The target is the bacterial UPF0250 protein Alvin_2866.

Target sequence: MSDQTETLMTFPCRFAVKAMGPAGRGLEAVVVEIVSRHAEGVDETAISVRESRGGKWIAVTLTFEAHSKPQLDAIYQELSAHELVAWAL

Starting antibody Fv, with heavy (HC) and light (LC) chains each numbered sequentially: VH: QVQLQQPGSELVRPGASVKLSCKASGYTLTGKEVHWVKQRPGQGLEWIGNIFSSDGETNYNEKFKRKATLTVDTSSNTAYMELSSLTSEDSAVYFCTVRPLRYWGQGTSVTVSS VL: DVVMTQTPLSLPVSLGDQASISCRSSQSLVDSDGSNRLHWYLQKPGQSPKLLIYKVSIRASGVPDRFSGSGSGTDFTLKISRVEAEDLGVYFCSQDLTDPITFGGGTKLEIK

Computed backbone of the complex, before any changes:
């Protein structure tokens, strides 16, 4: 039957967090620092950066191994509280 | 707790303008995007646009470019939307949201009445 | 604009039933990082929408585990395993991959 447990709550899994904010303000380091407080083995090789609006904005994507929903919630809470993070998802 | 305070209702005349407020508490708007959404009675949801509070840069749904003007006053932690040249089609509930579309105000019901 | 089509428009249920709501997008919602930018909201009468599930299958904080989401690309499903009275209201899907952000037309979950 359509049991939701496997599709919804299968940890550990590869998870990508994307954060957007102003270019040239160190957003890349902020994302790595925040995620590293909640996840092991995170380094700058897991990050990708894309520019938008003529280089004024960047979107930073960090892929890591997620182990629980509370871990994800804590990461998003810290990202959304940071003044350099306009949004995160 | 994140709270977005909006006035409950506004009664306005056709052709006038109205400026709707969205005051945040438990959440600092500096450096954040604020989004606005329209809901007409018995209708779905329409995204109006967003504003980035640090530099005032806006991104509008094309439908609302000549209808809505978004601003943010970070010193009062309040976002605003001004609706101009009001018609009966602007009668709706208008929501502000933050953490894009995660936390919503209770909405302001705008009634345009001749 | 990405068109979001929900079915059914109205879903009468008895308490304790399973409910299933479909959302289809006119374009793929797969982002460059492989995730799908599809979200579900519940709006109870007289209230603002509340986020239930983001990126297809991740429950927002405080959302009970009877809510589940699945799908990919253009086809997505929200399921409620045992409907409770507090679950009644209008459900919306939404995409935020491509501006403008767009919503499905809504599915009203109601007691039959």
């Amino acid at each position: 039957m359509s049991d939701q447990t496997e599709t919804l709550m299968t940890f550990p899994c590869r998870f990508a967090v994307k954060a957007m904010g102003p270019a040239g303000r160190g957003l890349e380091a902020v994302v790595v620092e925040i995620v590293s407080r909640h996840a092991e083995g995170v380094d700058e090789t897991a990050i990708s950066v894309r520019e938008s609006r003529g280089g004024k904005w960047i979107a930073v994507t960090l892929t890591f191994e997620a182990h629980s929903k509370p871990q994800l919630d804590a990461i998003y809470q810290e990202l959304s509280a940071h003044e350099l993070v306009a949004w995160a998802l | 707790q994140v709270q977005l305070q909006q006035p409950g209702s506004e009664l306005v005349r056709p052709g006038a303008s109205v400026k709707l407020s969205c005051k945040a508490s438990g959440y600092t708007l500096t450096g954040k995007e604020v989004h606005w959404v329209k809901q007409r009675p018995g209708q779905g949801l329409e995204w109006i646009g967003n504003i980035f509070s640090s530099d005032g840069e806006t991104n509008y749904n094309e439908k609302f470019k000549r209808k809505a003007t978004l601003t943010v006053d970070t010193s009062s932690n309040t976002a605003y939307m001004e609706l101009s040249s009001l018609t009966s089609e602007d009668s709706a509930v208008y929501f502000c949201t933050v953490r894009p579309l995660r936390y919503w105000g209770q909405g302001t019901s705008v009634t345009v009445s001749s | 604009d990405v068109v979001m089509t929900q079915t059914p428009l109205s879903l009468p249920v008895s308490l304790g039933d399973q409910a299933s709501i479909s959302c289809r997008s006119s374009q793929s919602l797969v982002d460059s990082d492989g995730s799908n930018r599809l979200h579900w909201y519940l709006q109870k009468p007289g209230q603002s929408p509340k986020l239930l599930i983001y990126k297809v299958s991740i429950r927002a904080s405080g959302v009970p585990d009877r809510f589940s989401g699945s799908g990919s690309g253009t086809d997505f499903t929200l399921k409620i395993s045992r409907v409770e009275a507090e679950d009644l209201g209008v459900y919306f899907c939404s995409q935020d991959l491509t501006d403008p952000i767009t919503f499905g037309g809504g599915t009203k979950l109601e007691i039959k």

All structures and outcomes here come from computed predictions of the interface, not from measurements of binding.

## Mutant 1

HC R99 has no steady contact with the target, while LC Y54 rests against target Y76. What does HC R99L + LC Y54W do to the interface?

Result: The calculation strongly disfavors it and finds no reliable binding mode, so the starting design remains the parent. Tryptophan may be too bulky beside target Y76, although either mutation could be responsible.

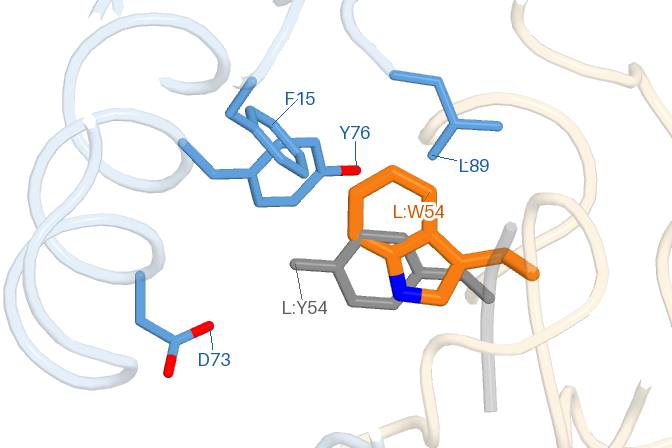
LC Y54W with target F15, D73, Y76 and L89, showing the old side chain in gray, the new one in orange and target residues in blue. Throughout, dashed lines are the polar contacts of just the one model drawn; the discussion ignores those that don't recur across predictions.

## Mutant 2

LC R59 hydrogen-bonds through its backbone to target K69, and HC R99 has no steady partner. How does HC R99N + LC R59E fare?

Result: The modelled interface improves, and this becomes the parent. HC N99 hydrogen-bonds to target S80 and the backbone of A88, while LC E59 keeps the backbone bond. HC Y27 gains packing against target S80, though HC E57 loses its salt bridge to target R53. The short amide probably fits better than arginine, and glutamate may suit the nearby lysine.

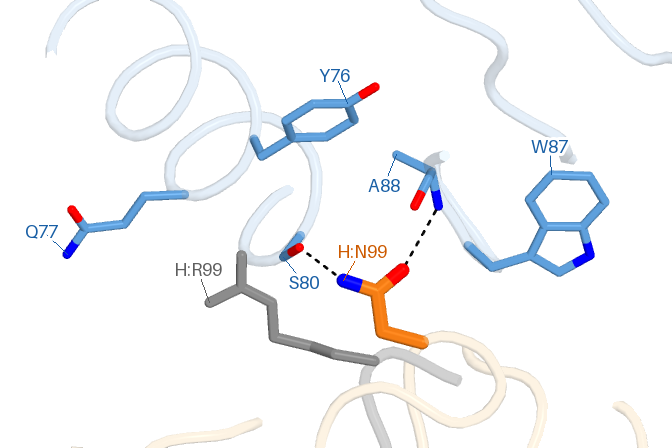
HC R99N with target Y76, Q77, S80, W87 and A88.

## Mutant 3

HC Y27 lies against target S80, HC D55 forms a salt bridge with target K56, and LC R37 sits near the similarly charged target K18. What follows from HC Y27Q + HC D55N + LC R37V?

Result: This mutant is disfavored. HC Q27 bonds to the backbone of target S80 and contacts A81, but HC N55 and LC V37 only graze the target. Target K56 loses its salt bridges to both HC 55 and HC E57, which may outweigh any relief of repulsion.

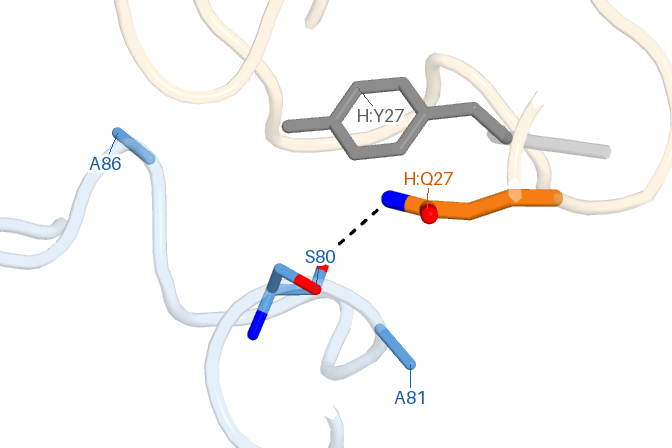
HC Y27Q with target S80, A81 and A86.

## Mutant 4

HC K32 hydrogen-bonds to the target backbone at S80, H82 and V85. HC Y27 contacts target S80, and LC I58 lies against target M9 and F15. How does HC Y27Q + HC K32H + LC I58T compare with the parent?

Result: The modelled interface deteriorates sharply, leaving no dependable pose. A plausible cause is that histidine lacks lysine's reach and its ability to donate three hydrogen bonds. Threonine may also weaken the hydrophobic packing.

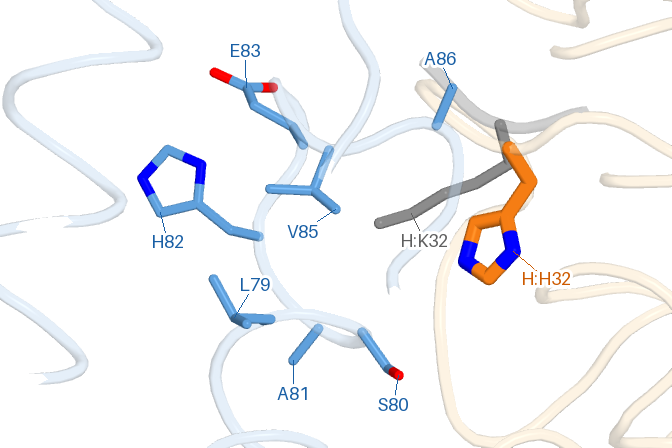
HC K32H, overlaid on the parent's pose, with target L79, S80, A81, H82, E83, V85 and A86.

## Mutant 5

HC S54 only brushes target W57, as LC D96 does target L89. What happens with the larger side chains of HC S54I + LC D96Y?

Result: The calculation disfavors the pair. HC I54 reaches target P22, but LC Y96 hardly meets target W87, and HC N99 loses its bond to the backbone of target A88. Such losses elsewhere may outweigh the new packing, though neither mutation can be singled out.

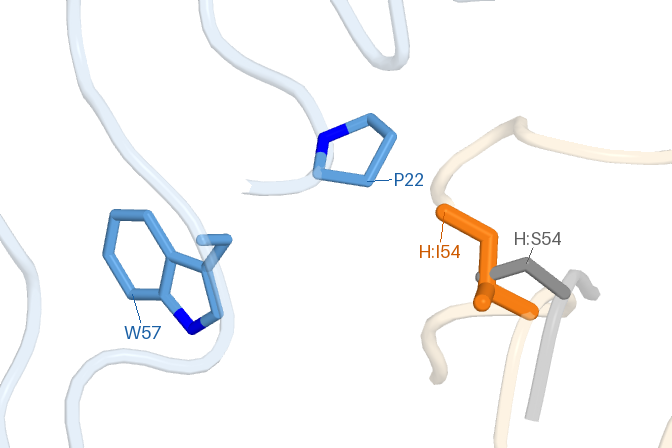
HC S54I with target P22 and W57.

## Mutant 6

HC E33 forms a salt bridge with target R53 and both packs against and hydrogen-bonds to target W87. HC Y27 touches target S80. What is the effect of HC Y27W + HC E33R?

Result: The mutant is heavily disfavored and cannot be placed with confidence. Arginine would put a positive charge near target R53 and probably break the bond to W87. The larger ring at HC 27 may contribute too.

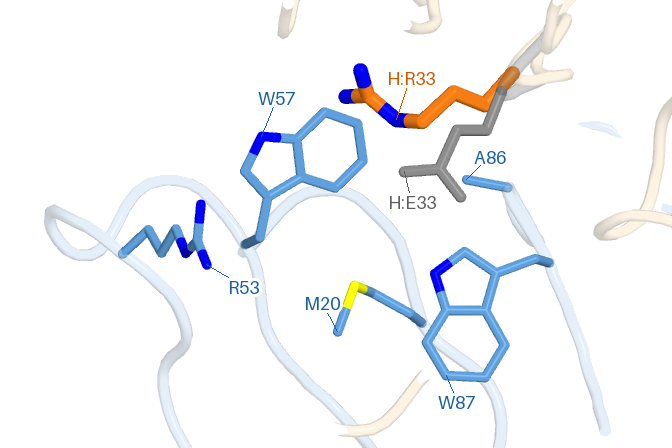
HC E33R with target M20, R53, W57, A86 and W87.

## Mutant 7

HC F52 sits against target M20, R53, W57 and A86, HC N59 grazes target R53, and LC Y54 contacts target Y76 and L89. Where does HC F52L + HC N59D + LC Y54R lead?

Result: The modelled interface deteriorates greatly, with no trustworthy pose. Replacing the LC Y54 ring with a charge beside two largely nonpolar residues is one likely cause.

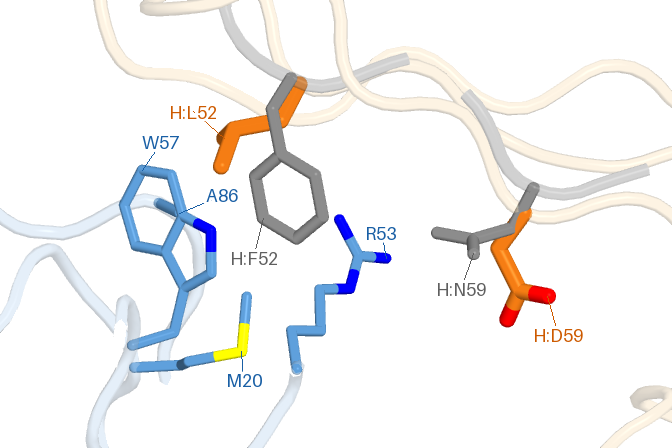
HC F52L + HC N59D with target M20, R53, W57 and A86.

## Mutant 8

HC T30 and HC G31 lightly touch target E83, the glycine also skimming V85 and A86, while HC N50 just reaches target R53. Does HC T30V + HC G31A + HC N50V change the prediction?

Result: It is disfavored. HC A31 meets target P22, and both valines stay marginal. HC K32 loses its bond to the backbone of target S80, and HC E57 its salt bridge to target K56, suggesting that small substitutions can unsettle their neighbors.

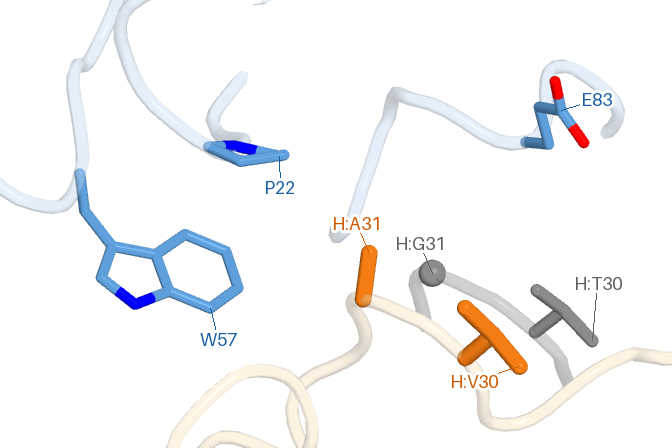
HC T30V + HC G31A with target P22, W57 and E83.

## Mutant 9

HC N50 and HC N59 make only glancing contact with target R53, and LC I58 rests on target M9 and F15. What comes of HC N50E + HC N59P + LC I58F?

Result: The modelled interface is about as good as before, and the parent stays. LC F58 nestles against target C13, F15 and L72, while neither new HC residue makes steady contact. The aromatic packing may be offset by losing the HC D55 salt bridge and the HC E57 bond to target W57.

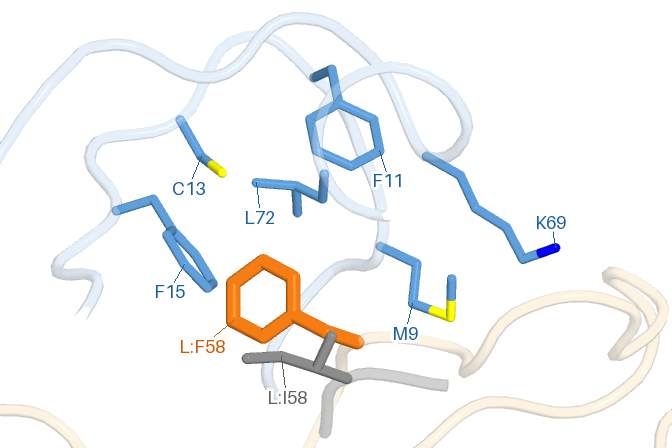
LC I58F with target M9, F11, C13, F15, K69 and L72.

## Mutant 10

HC K32 bonds to the target backbone at S80, H82 and V85, HC F52 contacts the patch around target W57, and LC D31 pairs with target K18. How does the calculation treat HC K32S + HC F52K + LC D31S?

Result: It strongly disfavors the mutant, and no convincing complex emerges. The serines probably cannot replace the lysine's backbone bonds or the aspartate's salt bridge. The effect of HC F52K cannot be separated from theirs.

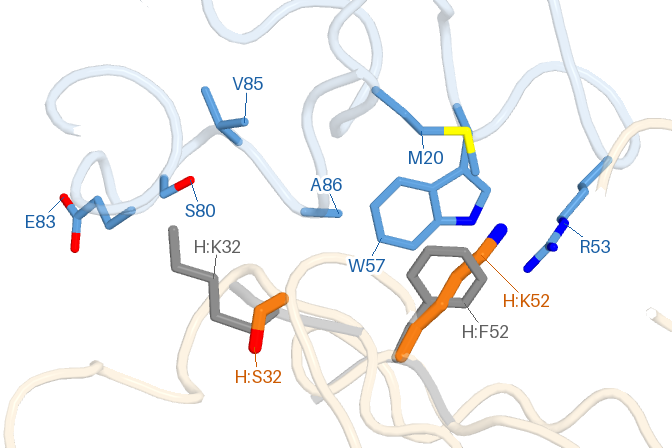
HC K32S + HC F52K, overlaid on the parent's pose, with target M20, R53, W57, S80, E83, V85 and A86.

## Mutant 11

HC P100 lies against target W87. HC R102 skims target Y76, A88 and L89, and LC D96 also grazes that leucine. What does HC P100S + HC R102A + LC D96E bring?

Result: The calculation favors this mutant, making it the parent. HC S100 contacts both target W87 and L89, HC A102 has no steady partner, and LC E96 brushes target W87. LC R37 gains a bond to the backbone of target L89. Removing a rigid proline and a bulky arginine may let the loop settle against the target's C-terminus.

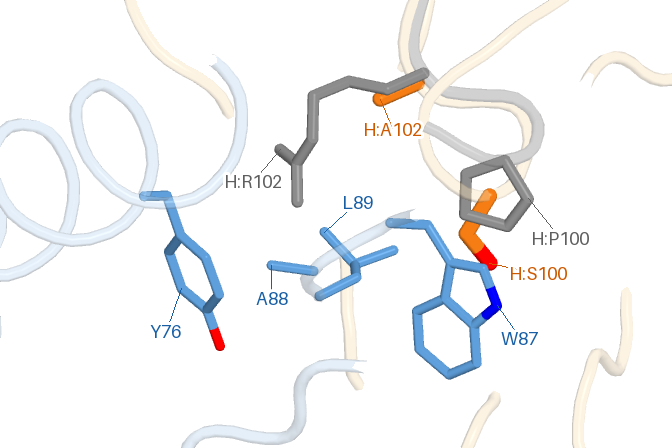
HC P100S + HC R102A with target Y76, W87, A88 and L89.

## Mutant 12

HC V34 has no steady target contact, HC F52 meets target R53, W57 and A86, and HC S54 just touches target W57. What happens with HC V34I + HC F52K + HC S54I?

Result: The modelled interface improves, and all three mutations are carried forward. HC I54 packs against target P22 and W57, HC K52 keeps contact with that tryptophan, and HC I34 makes no steady contact. The added hydrophobic packing probably helps, though no mutation is isolated. HC F52K and HC S54I both appeared in disfavored mutants, so a combination's outcome need not apply to each member.

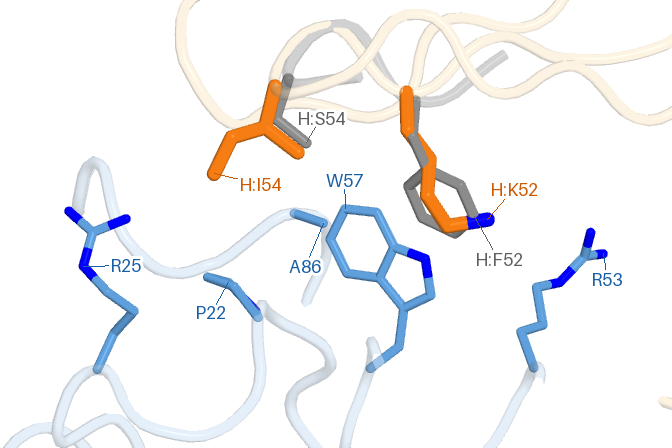
HC F52K + HC S54I with target P22, R25, R53, W57 and A86.

## Mutant 13

HC I54 covers target P22 and W57, LC I58 contacts target M9, F15 and K69, and LC S61 grazes target K69 and D73. How does HC I54M + LC I58D + LC S61V fare?

Result: It is strongly disfavored, and the pose shifts. HC M54 keeps both partners and LC V61 meets target D73, but LC D58 retains only target F15. A carboxylate on this hydrophobic patch is the likeliest problem.

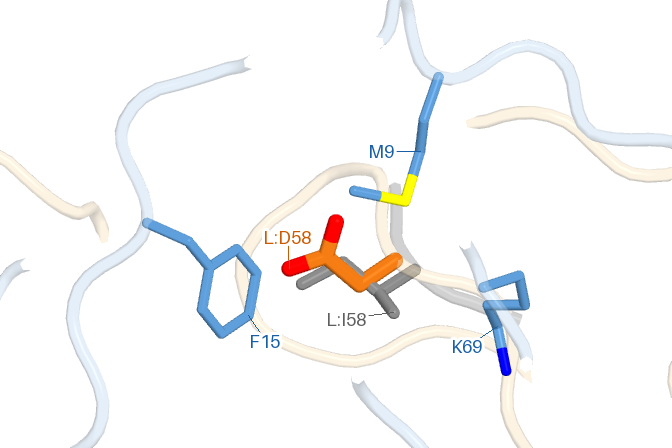
LC I58D with target M9, F15 and K69.

## Mutant 14

HC G31 lightly touches target E83, V85 and A86, and the backbone of LC E59 bonds to target K69. What is the outcome of HC G31M + LC E59Q?

Result: The modelled interface deteriorates. HC M31 packs against target E83 and L84, and LC Q59 keeps the backbone bond, but HC E33 loses its main-chain bond to target A86. As with alanine, a side chain at HC 31 may displace the residues that follow it.

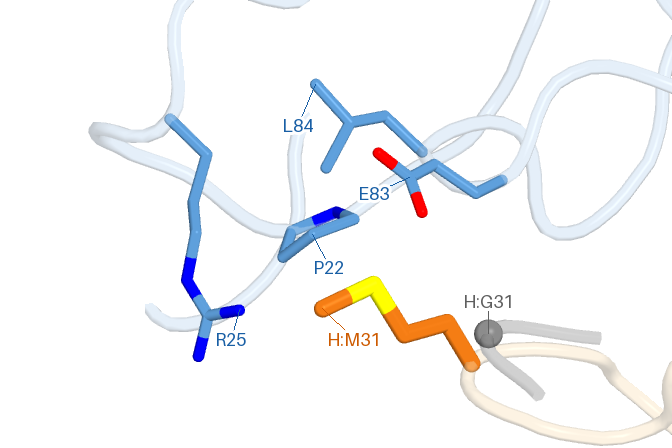
HC G31M with target P22, R25, E83 and L84.

## Mutant 15

HC E33 bonds to target A86 and W87, HC N99 bonds to the backbone of target A88, and HC L101 has no steady contact. What does HC E33K + HC N99R + HC L101V do?

Result: The calculation disfavors it by a wide margin and yields no reliable pose. Two long, positive side chains probably disrupt the hydrogen bonds along the target's last strand, consistent with mutants 2 and 6.

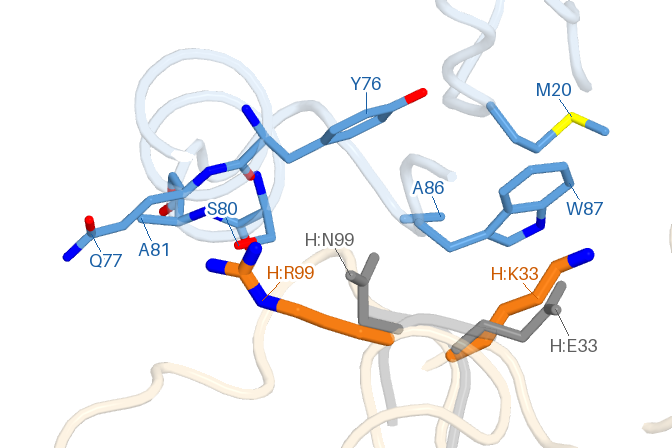
HC E33K + HC N99R, overlaid on the parent's pose, with target M20, Y76, Q77, S80, A81, A86 and W87.

## Mutant 16

HC Y103 brushes target S80, and LC Y54 rests against target Y76 and L89. How does HC Y103R + LC Y54W compare with the parent?

Result: The modelled interface deteriorates severely, and the binder's placement is uncertain. Both mutants carrying LC Y54W end this way, which suggests a site too tight for tryptophan, although each includes a second mutation.

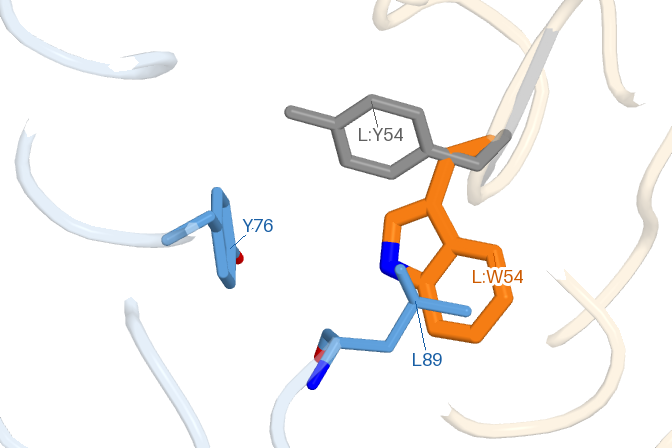
LC Y54W, overlaid on the parent's pose, with target Y76 and L89.

## Mutant 17

HC E57 forms salt bridges with target R53 and K56 and hydrogen-bonds to W57. LC R37 bonds to the backbone of target L89, and LC Y54 contacts target Y76 and L89. What follows from HC E57D + LC R37K + LC Y54E?

Result: This combination is heavily disfavored, with no credible pose. Two mutations preserve charge but shorten reach, and the third replaces a packing ring with an acid. Any of them could be responsible.

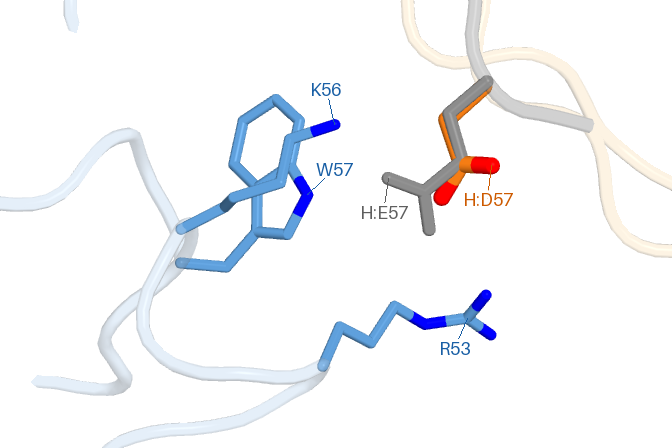
HC E57D, overlaid on the parent's pose, with target R53, K56 and W57.

## Mutant 18

HC D55 pairs with target K56, while LC S61 skims target K69 and D73. What is the effect of HC D55R + LC S61A?

Result: The calculation strongly disfavors it and settles on no dependable complex. Turning a salt bridge into repulsion seems a likelier cause than the small change to alanine.

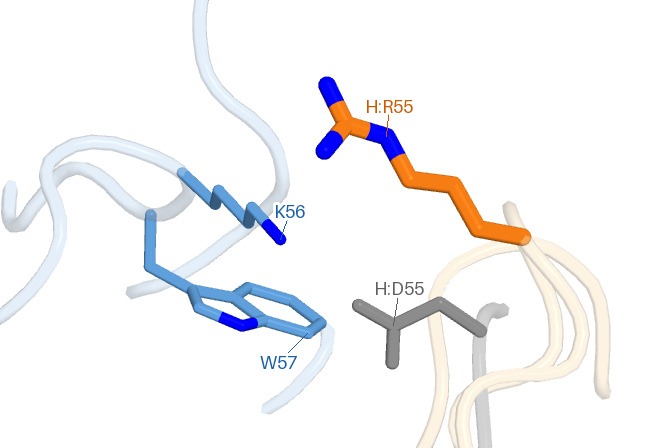
HC D55R with target K56 and W57.

## What the predictions favor

The best design is mutant 12, which the calculation strongly favors over the start and models with confidence. It carries HC V34I + HC F52K + HC S54I + HC R99N + HC P100S + HC R102A + LC R59E + LC D96E.

Final sequence: VH: QVQLQQPGSELVRPGASVKLSCKASGYTLTGKEIHWVKQRPGQGLEWIGNIKSIDGETNYNEKFKRKATLTVDTSSNTAYMELSSLTSEDSAVYFCTVNSLAYWGQGTSVTVSS VL: DVVMTQTPLSLPVSLGDQASISCRSSQSLVDSDGSNRLHWYLQKPGQSPKLLIYKVSIEASGVPDRFSGSGSGTDFTLKISRVEAEDLGVYFCSQELTDPITFGGGTKLEIK

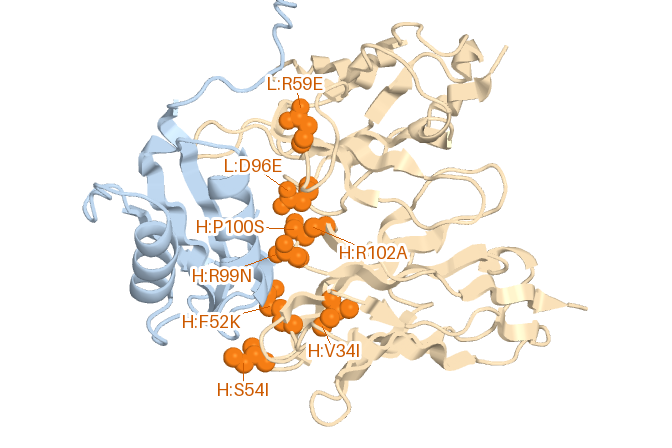
The final complex, with the target in pale blue, the binder in pale orange and side chains that differ from the start as orange spheres.

Because every mutant combines mutations, preferences at single positions are inferences. The predictions favor a binder that holds the target's C-terminal stretch, S80 to L89, through hydrogen bonds, many to its backbone. These come from lysine at HC 32, glutamate at HC 33 and asparagine at HC 99, supported by LC R37 and LC K55. Small residues appear to suit HC 31, HC 100 and HC 102.

Around this core, they favor acids at HC 55 and HC 57 facing target K56 and R53, and at LC 31 facing target K18. Packing calls for tyrosine at LC 54 against target Y76 and L89, and for hydrophobic side chains at LC 58 against target F15 and at HC 54 against target P22 and W57.

The predictions argue against positive charge at HC 33 or HC 55, shortening HC K32, enlarging HC G31, placing a polar or acidic residue at LC 58, and replacing LC Y54 with tryptophan or a charged residue.